Designing a minibinder against a RelE/StbE family toxin

The target is a bacterial RelE/StbE family addiction module toxin, and the site on it mixes greasy and charged chemistry. Hydrophobic side chains lie among lysines, arginine and acidic residues, so a binder has to cover nonpolar surface without stranding the charges beside it. The starting design, an 80-residue minibinder, meets this surface with its N-terminal loop and helices 1 and 3. All structures here are computed, and so is every verdict on whether a change helps, hurts or leaves binding alone; nothing is measured.

Target sequence: MIKSFADSETEKIWKGYKSSKLPPEIHKRAFAKLLIINSAEKEDDLRIPPGNKFEHLLGDLKDYYSIRINNQWRIQFKFLNNEAYEVQIVDYH

Starting binder sequence: SGDESFEKYRKFMMDFSPLVEELARNSGNPDDVFEKVFKKMKDIAEKNGIDWSDFDEDEKEDIREIIVKVIKRQKREQNQ

The predicted pose of the binder on its target:
């Protein structure tokens, strides 16, 4: 279950509002990936399918994970007690 | 406009999740749930004013992944 967002633009997508700061072409796919995170039992469930390009981040972000929206965009999140926190759509190019 | 397209998509996806949860409660077999969900997809799309043929392969794959995750989470909760 998603419990918090790290920014207002990601929260807009989740609530069904359009974001002027995020590319319109990713809104549907971003929402679908948010639903996937919301439905996951554990972060390890997101390793499958491999198209998610699931990563456990390193360094200052060692408590965070990411899954892919497309070649340029990912969703970054913290996962604790079967819940997702600080969920954020991030630019990875 | 892109605003109306995204809102229709989100509404469809939100209505879809309760259907998967209902079917998962009524069947312990994930393959049976998959079959029933796909049989109902046309009906749900029509009720939300969406043509199923408008979905590309990436969107269909995302829907399939959502089904798998919901079934797995639901199955764990049923055993508690």
């Amino acid at each position: 279950m998603i419990k918090s967002f790290a920014d207002s633009e990601t929260e807009k997508i989740w609530k069904g509002y359009k974001s002027s700061k995020l590319p319109p072409e990713i809104h549907k796919r971003a929402f679908a990936k948010l639903l996937i995170i919301n439905s996951a039992e554990k972060e390890d469930d997101l390793r499958i399918p491999p198209g998610n390009k699931f990563e456990h981040l390193l360094g200052d972000l060692k408590d965070y994970y990411s899954i892919r929206i497309n070649n340029q965009w990912r969703i970054q999140f913290k996962f604790l007690n079967n819940e997702a926190y600080e969920v954020q759509i991030v630019d990875y190019h | 406009s892109g605003d109306e397209s995204f809102e229709k998509y989100r509404k469809f996806m939100m209505d879809f999740s309760p259907l998967v949860e209902e079917l998962a409660r009524n069947s312990g077999n994930p393959d049976d749930v998959f079959e029933k969900v796909f049989k109902k997809m046309k009906d749900i799309a029509e009720k939300n004013g969406i043509d199923w043929s408008d979905f590309d392969e990436d969107e269909k794959e995302d829907i399939r992944e959502i089904i798998v995750k919901v079934i797995k989470r639901q199955k764990r909760e049923q055993n508690q």

Changes are always in the binder. Each design is made from, and compared with, the best one so far, called the working design.

1. S5Y replaces a loop serine that hydrogen-bonds to target K28, and F6I replaces a helix 1 ring lying against target I13, G16, H27, K28 and F31. The pair is predicted to destabilize the complex severely. No reliable binding pose emerges, so new contacts cannot be described. Losing the broadly packed ring is a plausible cause, though S5Y may contribute.

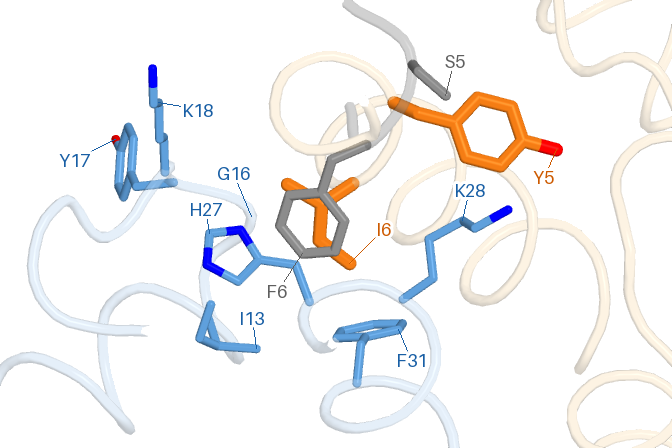
F6I and S5Y near target I13, H27, K28 and F31, with old side chains in gray, new ones in orange and target residues in blue. Only one of the repeated predictions is pictured each time, with dashes for its possible hydrogen bonds; some don't hold up in repeat predictions, and the text doesn't count them.

2. F6L puts leucine in place of the same ring, while R73N shortens a helix 3 arginine that hydrogen-bonds to the backbone of target S39. Predicted affinity decreases sharply, and the binder again has no credible placement. Leucine is hydrophobic but may lack the ring's reach and flat face. The starting design stays.

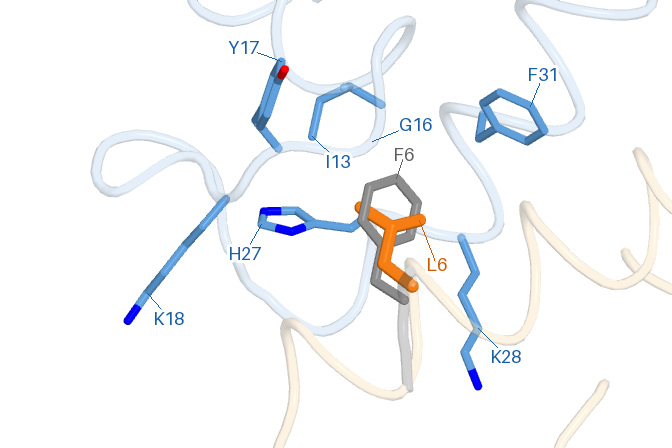
F6L beside target I13, G16, H27, K28 and F31.

3. V68E and E77K alter two helix 3 residues, neither in steady contact with the target. The predicted effect is positive, and this becomes the working design. K77 forms a salt bridge with target E41, while E68 still has no lasting partner. Elsewhere, binder E59 gains a bridge to target K28 and binder D62 loses one to K33. Reversing the charge near an acidic target residue is a likely benefit, although the two changes are not separated.

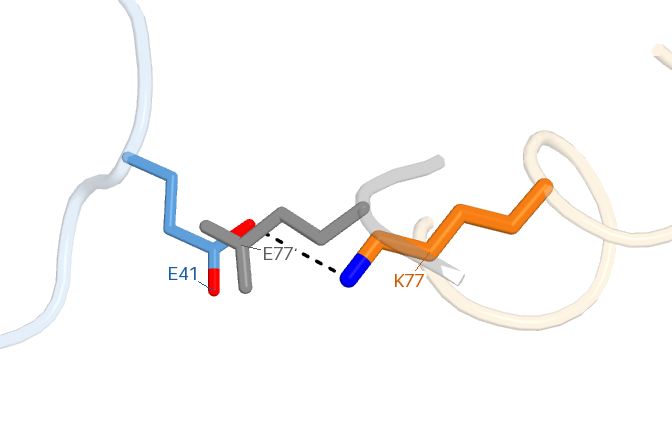
E77K and target E41, with the old binder laid onto the new pose.

4. E21Y changes a helix 1 residue that only grazes target S39. E65W removes a helix 3 glutamate that pairs with target K33 and rests on P49. The modelled interaction gets weaker. Y21 finds no steady partner, whereas W65 spreads over target I36, S39, A40, D45, I48 and P49 and hydrogen-bonds to the D45 backbone. However, the pose shifts, and binder E59 loses its bridge to K28. The added packing may not repay the disturbed charge pairs.

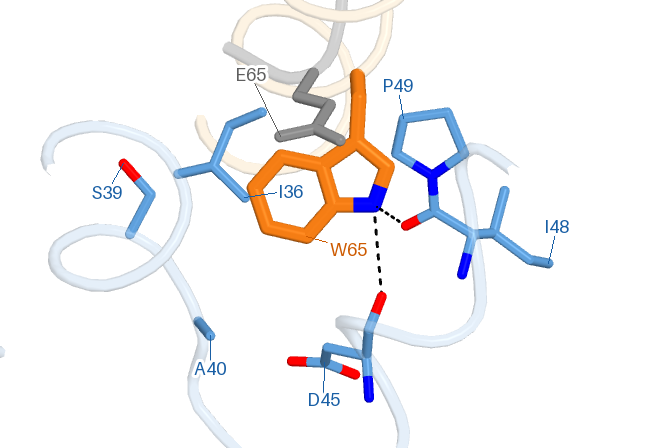
E65W among target I36, S39, A40, D45, I48 and P49, with the old binder laid onto the new pose.

5. F6L, at the ring touching target I13, H27, K28 and F31, is combined with E21S, at the glutamate brushing S39. This is predicted to be very harmful, and no trustworthy pose is found. Since E21 has so little contact to lose, suspicion falls mainly on the missing ring.

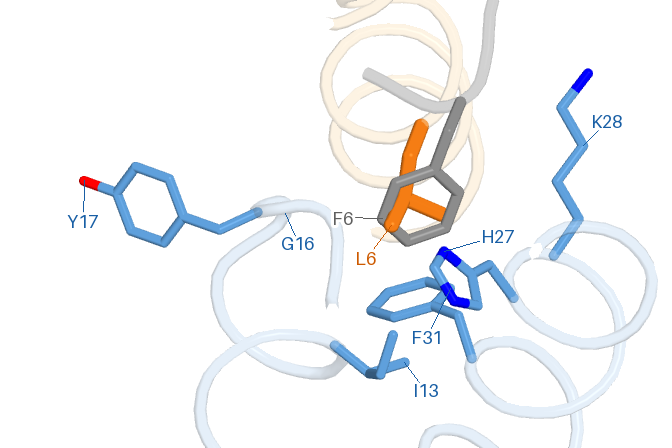
F6L near target I13, H27, K28 and F31.

6. R10H replaces a helix 1 arginine that hydrogen-bonds to the backbone of target W14 and lies along K15, G16 and F31. K69V replaces a helix 3 lysine that hydrogen-bonds to target S39 and touches I48. Predicted affinity increases, and both changes carry forward. H10 keeps the arginine's contacts and adds a hydrogen bond to the G16 backbone, V69 rests on target P49, and binder F6 now also reaches G16 and Y17. A compact polar ring may suit this exposed backbone, but the valine could share the credit.

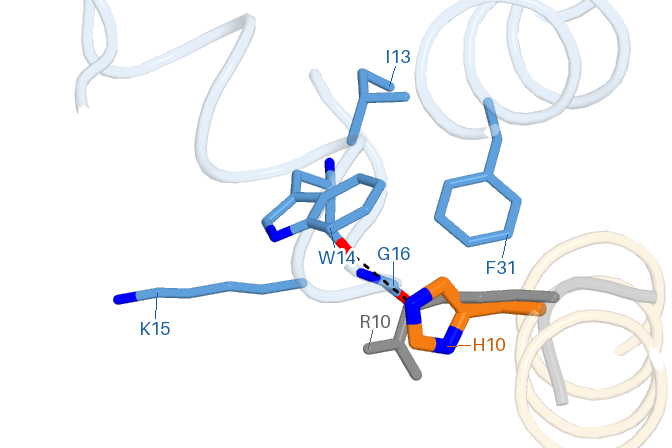
R10H beside target W14, K15, G16 and F31.

7. Y9F takes the hydroxyl off a helix 1 ring that lies against target K28 and F31. D58M removes a helix 3 aspartate that forms a salt bridge with target R29. The predicted effect is negative. F9 keeps both neighbours, and M58 still touches R29 but cannot pair with its charge. The lost bridge is the likelier cost.

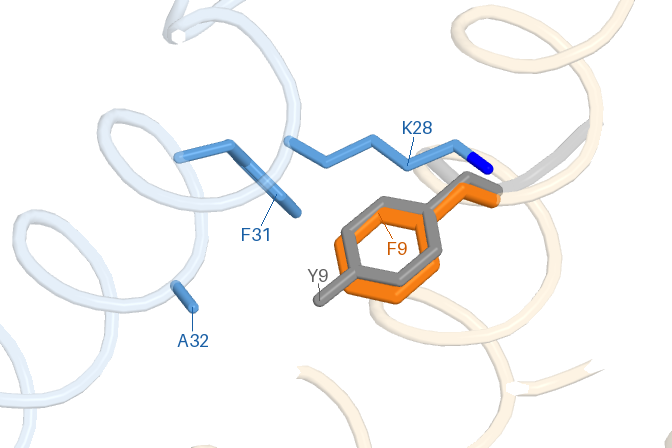
Y9F near target K28, F31 and A32.

8. Y9F, at the tyrosine on target K28 and F31, now accompanies I66V, which trims a helix 3 side chain touching target A32, L35 and I36. The pair is predicted to be harmless, but brings no gain and is not kept. F9 retains only K28 and V66 only I36, while binder E61 picks up a salt bridge to R29 and binder E68 and V69 reach I48. These gains may offset the thinner packing.

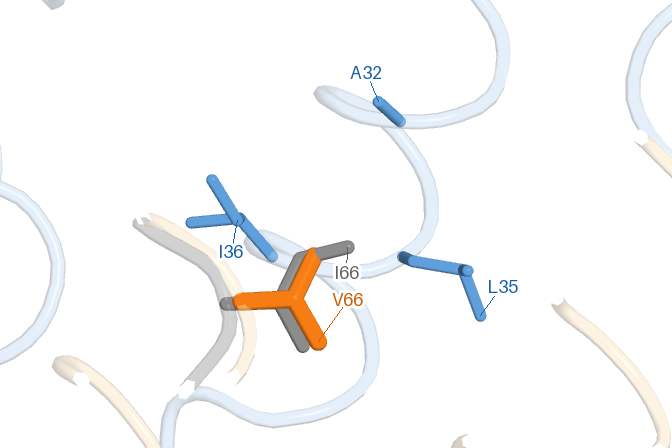
I66V facing target A32, L35 and I36.

9. Y9Q removes the ring that meets target K28 and F31, and M14Y replaces a helix 1 methionine that also rests on F31. The modelled interaction gets much weaker. Q9 stays against K28 and hydrogen-bonds to its backbone but leaves F31, which Y14 hardly reaches. Thinning the hydrophobic cover of F31 from both positions at once probably explains the loss.

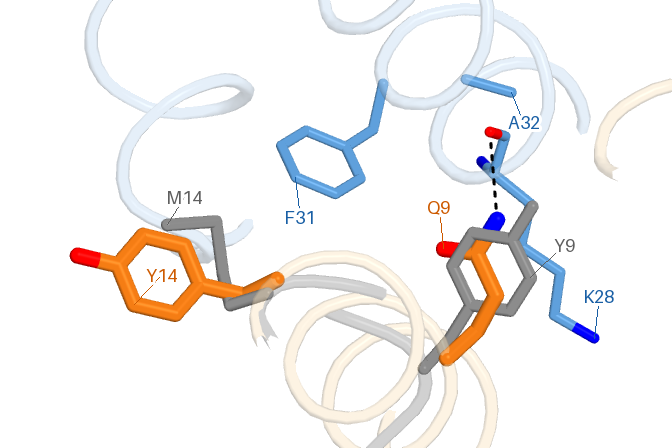
Y9Q and M14Y near target K28, F31 and A32.

10. F6Q makes a polar residue of the ring surrounded by target I13, G16, Y17, H27, K28 and F31. K77H replaces the lysine paired with target E41. Together they are predicted to destabilize the complex. Q6 touches only H27 and K28, and H77 meets E41 through packing and a hydrogen bond in place of the salt bridge. Either the emptier pocket or the lost charge pair could be responsible.

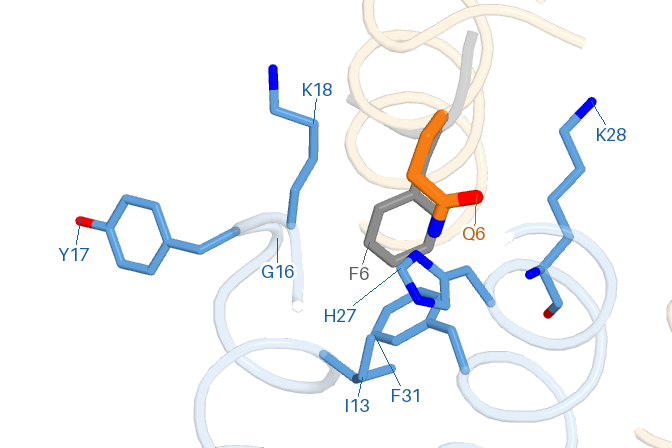
F6Q among target I13, G16, Y17, H27, K28 and F31.

11. F6Y adds a hydroxyl to the ring in that pocket, and Y9F removes one from the ring against target K28 and F31. Predicted affinity is essentially unchanged, so the working design stands. Y6 keeps the phenylalanine's neighbours, reaches target K18 and hydrogen-bonds to the I13 backbone, while F9 touches only K28. The aromatic ring seems to matter more at position 6 than any extra polar contact.

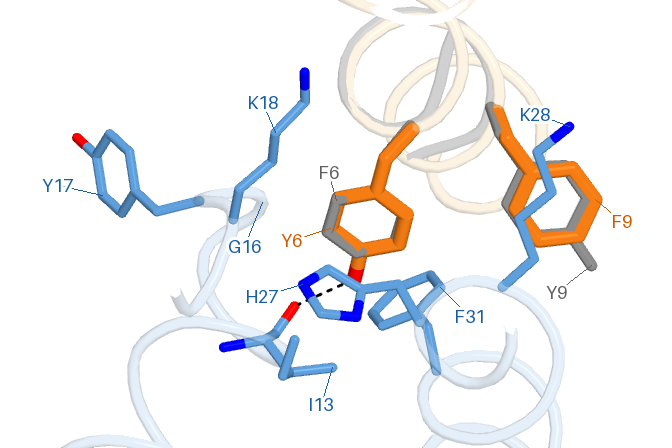
F6Y and Y9F near target I13, K18, H27, K28 and F31.

12. Y9F, again at the tyrosine beside target K28 and F31, is paired with E68D, which shortens a glutamate just skimming target I48. The predicted effect is neutral, and neither change is adopted. F9 stays on K28, and D68 remains as marginal as E68. The repeated tolerance of Y9F suggests that the hydroxyl is dispensable and that D58M drives the loss in design 7.

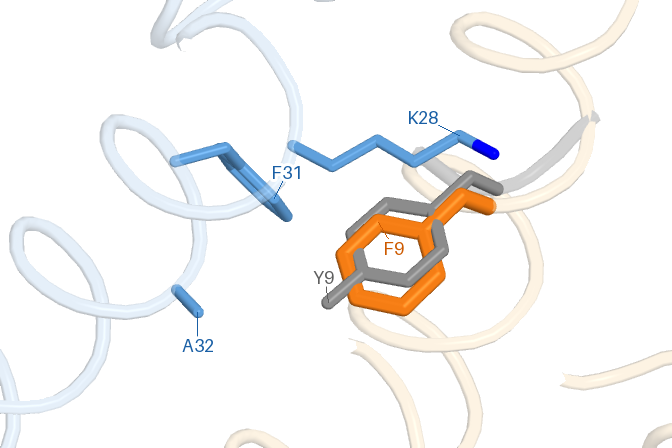
Y9F beside target K28, F31 and A32.

13. E59W replaces the helix 3 glutamate paired with target K28. R73Y replaces an arginine that hydrogen-bonds to the target's S39 backbone, touches D45 and forms a salt bridge with E41. Predicted affinity decreases. W59 makes no lasting contact, and Y73 merely leans on E41. These charged parts of the target probably favor an opposite charge over aromatic bulk.

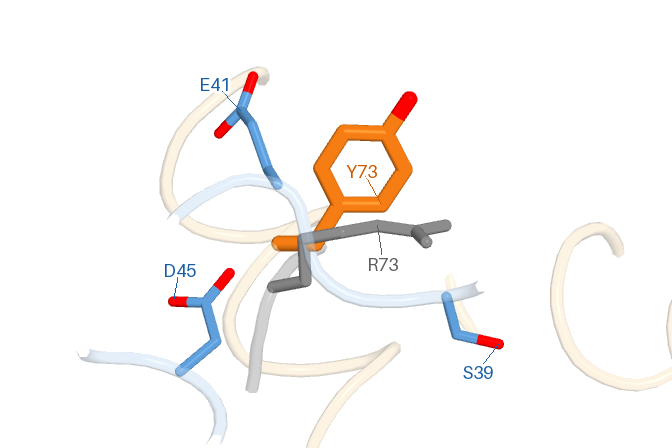
R73Y near target S39, E41 and D45.

14. H10R restores arginine where histidine hydrogen-bonds to the backbone of target W14 and G16. D62L replaces a helix 3 aspartate that touches target A32 and pairs with R29. The combination is predicted to be harmful. R10 keeps the W14 bond but not the G16 bond, and L62 lies against R29, A32 and K33 with no charge to offer. Binder D58 and E59 lose their salt bridges too, so weakened charge pairing is a likely cause, perhaps alongside the missing hydrogen bond.

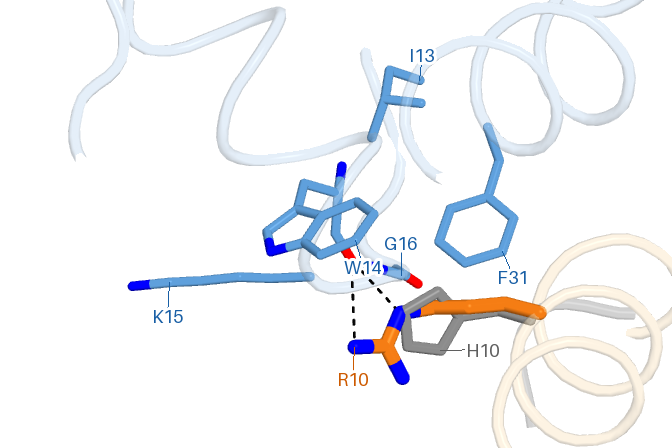
H10R beside target W14, K15, G16 and F31.

15. E59D shortens the acid paired with target K28, and K77R swaps the base paired with target E41. The modelled interaction stays about as strong, and the working design is retained. Both salt bridges survive, suggesting that charge counts for more than exact length at these positions.

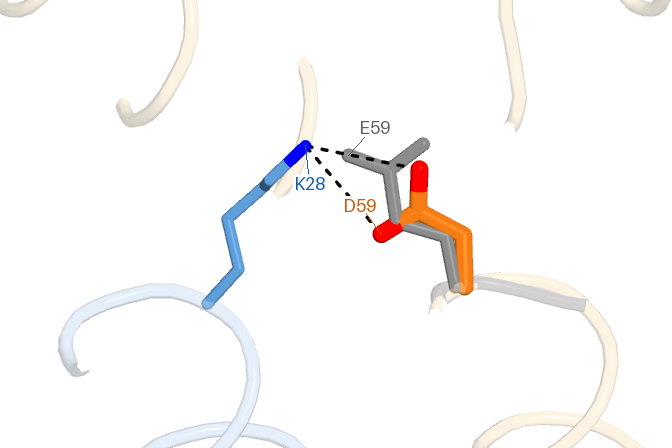
E59D and target K28.

16. D3S removes a loop aspartate that forms a salt bridge with target K18. H10L replaces the histidine bonded to the target backbone at W14 and G16. The predicted effect is negative. S3 touches K18 without a charge pair, and L10 rests on G16 and F31 but makes neither hydrogen bond. Binder F6 also slips away from I13, Y17 and F31. A polar side chain at position 10 may help seat that ring, although D3S is not excluded as a cause.

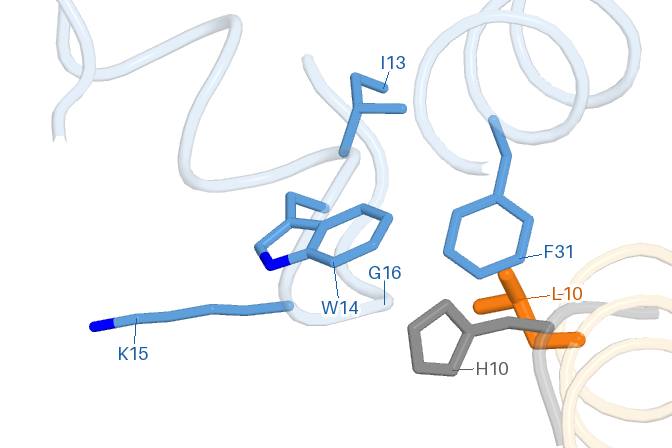
H10L near target W14, K15, G16 and F31.

17. D3A also removes the aspartate paired with target K18, while F6W enlarges the ring lying between target I13, G16, Y17, H27, K28 and F31. Predicted affinity holds level, and the design is set aside. A3 only brushes K28. W6 fills much the same pocket, reaches K18 and hydrogen-bonds to the backbone of G16 and Y17. The pocket appears to accept a larger aromatic, and the K18 bridge is either minor or compensated.

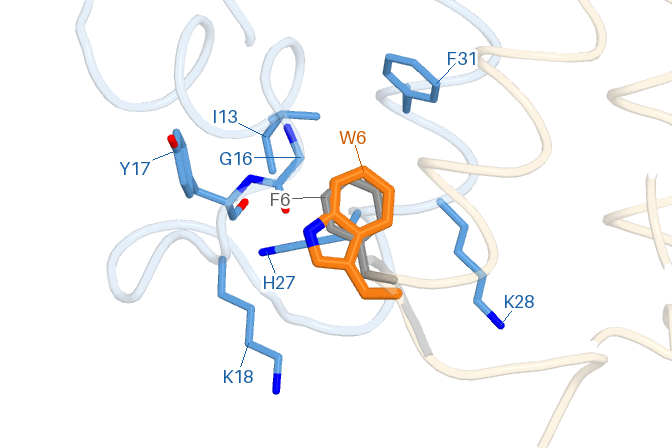
F6W among target I13, G16, Y17, K18, H27, K28 and F31.

18. F6L changes the same pocket ring, and E65Q neutralizes the glutamate that pairs with target K33 and touches P49. The modelled interaction gets weaker. L6 reaches only H27 and K28, while Q65 hydrogen-bonds to K33 and touches I36 and P49. Like glutamine, leucine leaves the I13 and F31 side of the pocket bare, a likely cost on top of the lost salt bridge.

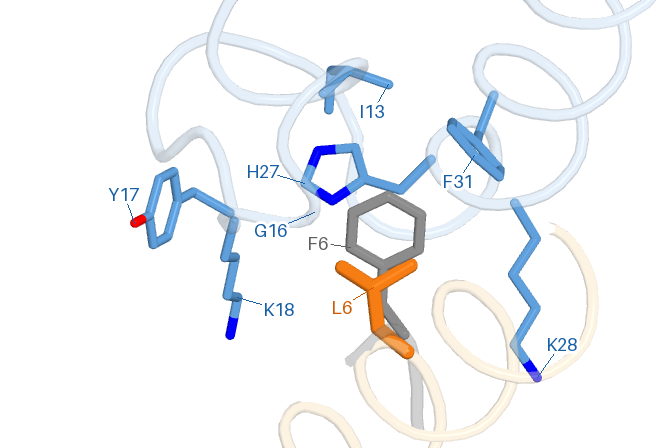
F6L beside target I13, G16, Y17, H27, K28 and F31.

19. E4V replaces a loop glutamate with no steady target contact, and V69H replaces the valine resting on target P49. The pair is predicted to stabilize the complex, and both changes are kept. V4 hydrogen-bonds to target K28 through its own backbone, though binder D3 and S5 lose their polar links to K18 and K28. H69 packs against target I36, A40 and D45 and hydrogen-bonds to S39 and the backbone of D45 and I48. A ring that both fills space and bonds plausibly suits this partly polar recess, but E4V may help too.

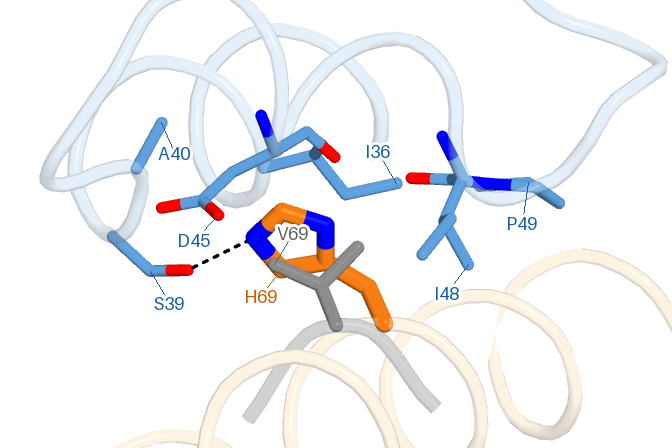
V69H among target I36, S39, A40, D45, I48 and P49.

Design 19 is the best overall. It carries E4V, R10H, V68E, K69H (by way of valine) and E77K. Its predicted affinity is far higher than that of the starting design, and its interface is modelled with confidence.

Final binder sequence: SGDVSFEKYHKFMMDFSPLVEELARNSGNPDDVFEKVFKKMKDIAEKNGIDWSDFDEDEKEDIREIIEHVIKRQKRKQNQ

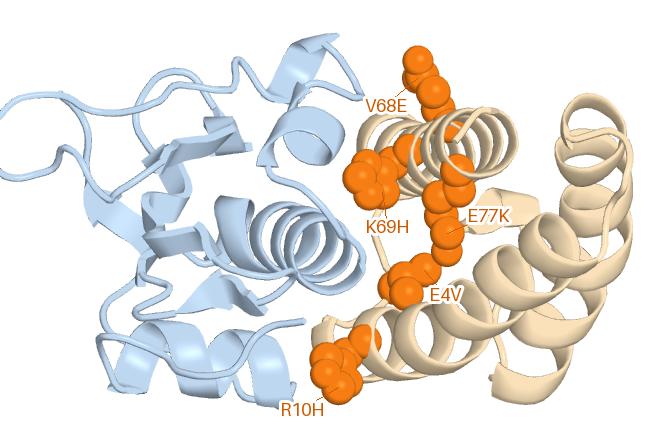
The final complex, with the target in pale blue, the binder in pale orange and side chains that differ from the start as orange spheres.

For this target, the predictions favor an aromatic residue at binder position 6, in the pocket formed by target I13, G16, Y17, H27, K28 and F31. Phenylalanine, tyrosine and tryptophan all appear to serve, whereas every design with leucine, isoleucine or glutamine there fares worse. Tyrosine or phenylalanine at position 9 and methionine at 13 and 14 continue the nonpolar surface around target K28, F31 and L35, and isoleucine or valine at 66 meets I36. Histidine is favored at 10 and 69, where it can both pack and hydrogen-bond to the target backbone.

Along helix 3, the predictions favor matched charges: acids at binder 58, 59, 62 and 65 facing target K28, R29 and K33, and bases at 73 and 77 near target E41. Swaps that keep the charge look tolerable at 59 and 77. The things to avoid are removing the ring at 6, stripping the cover from target F31, and trading salt bridges for hydrophobic bulk. Because the changes come in pairs, each preference for a single position remains an inference.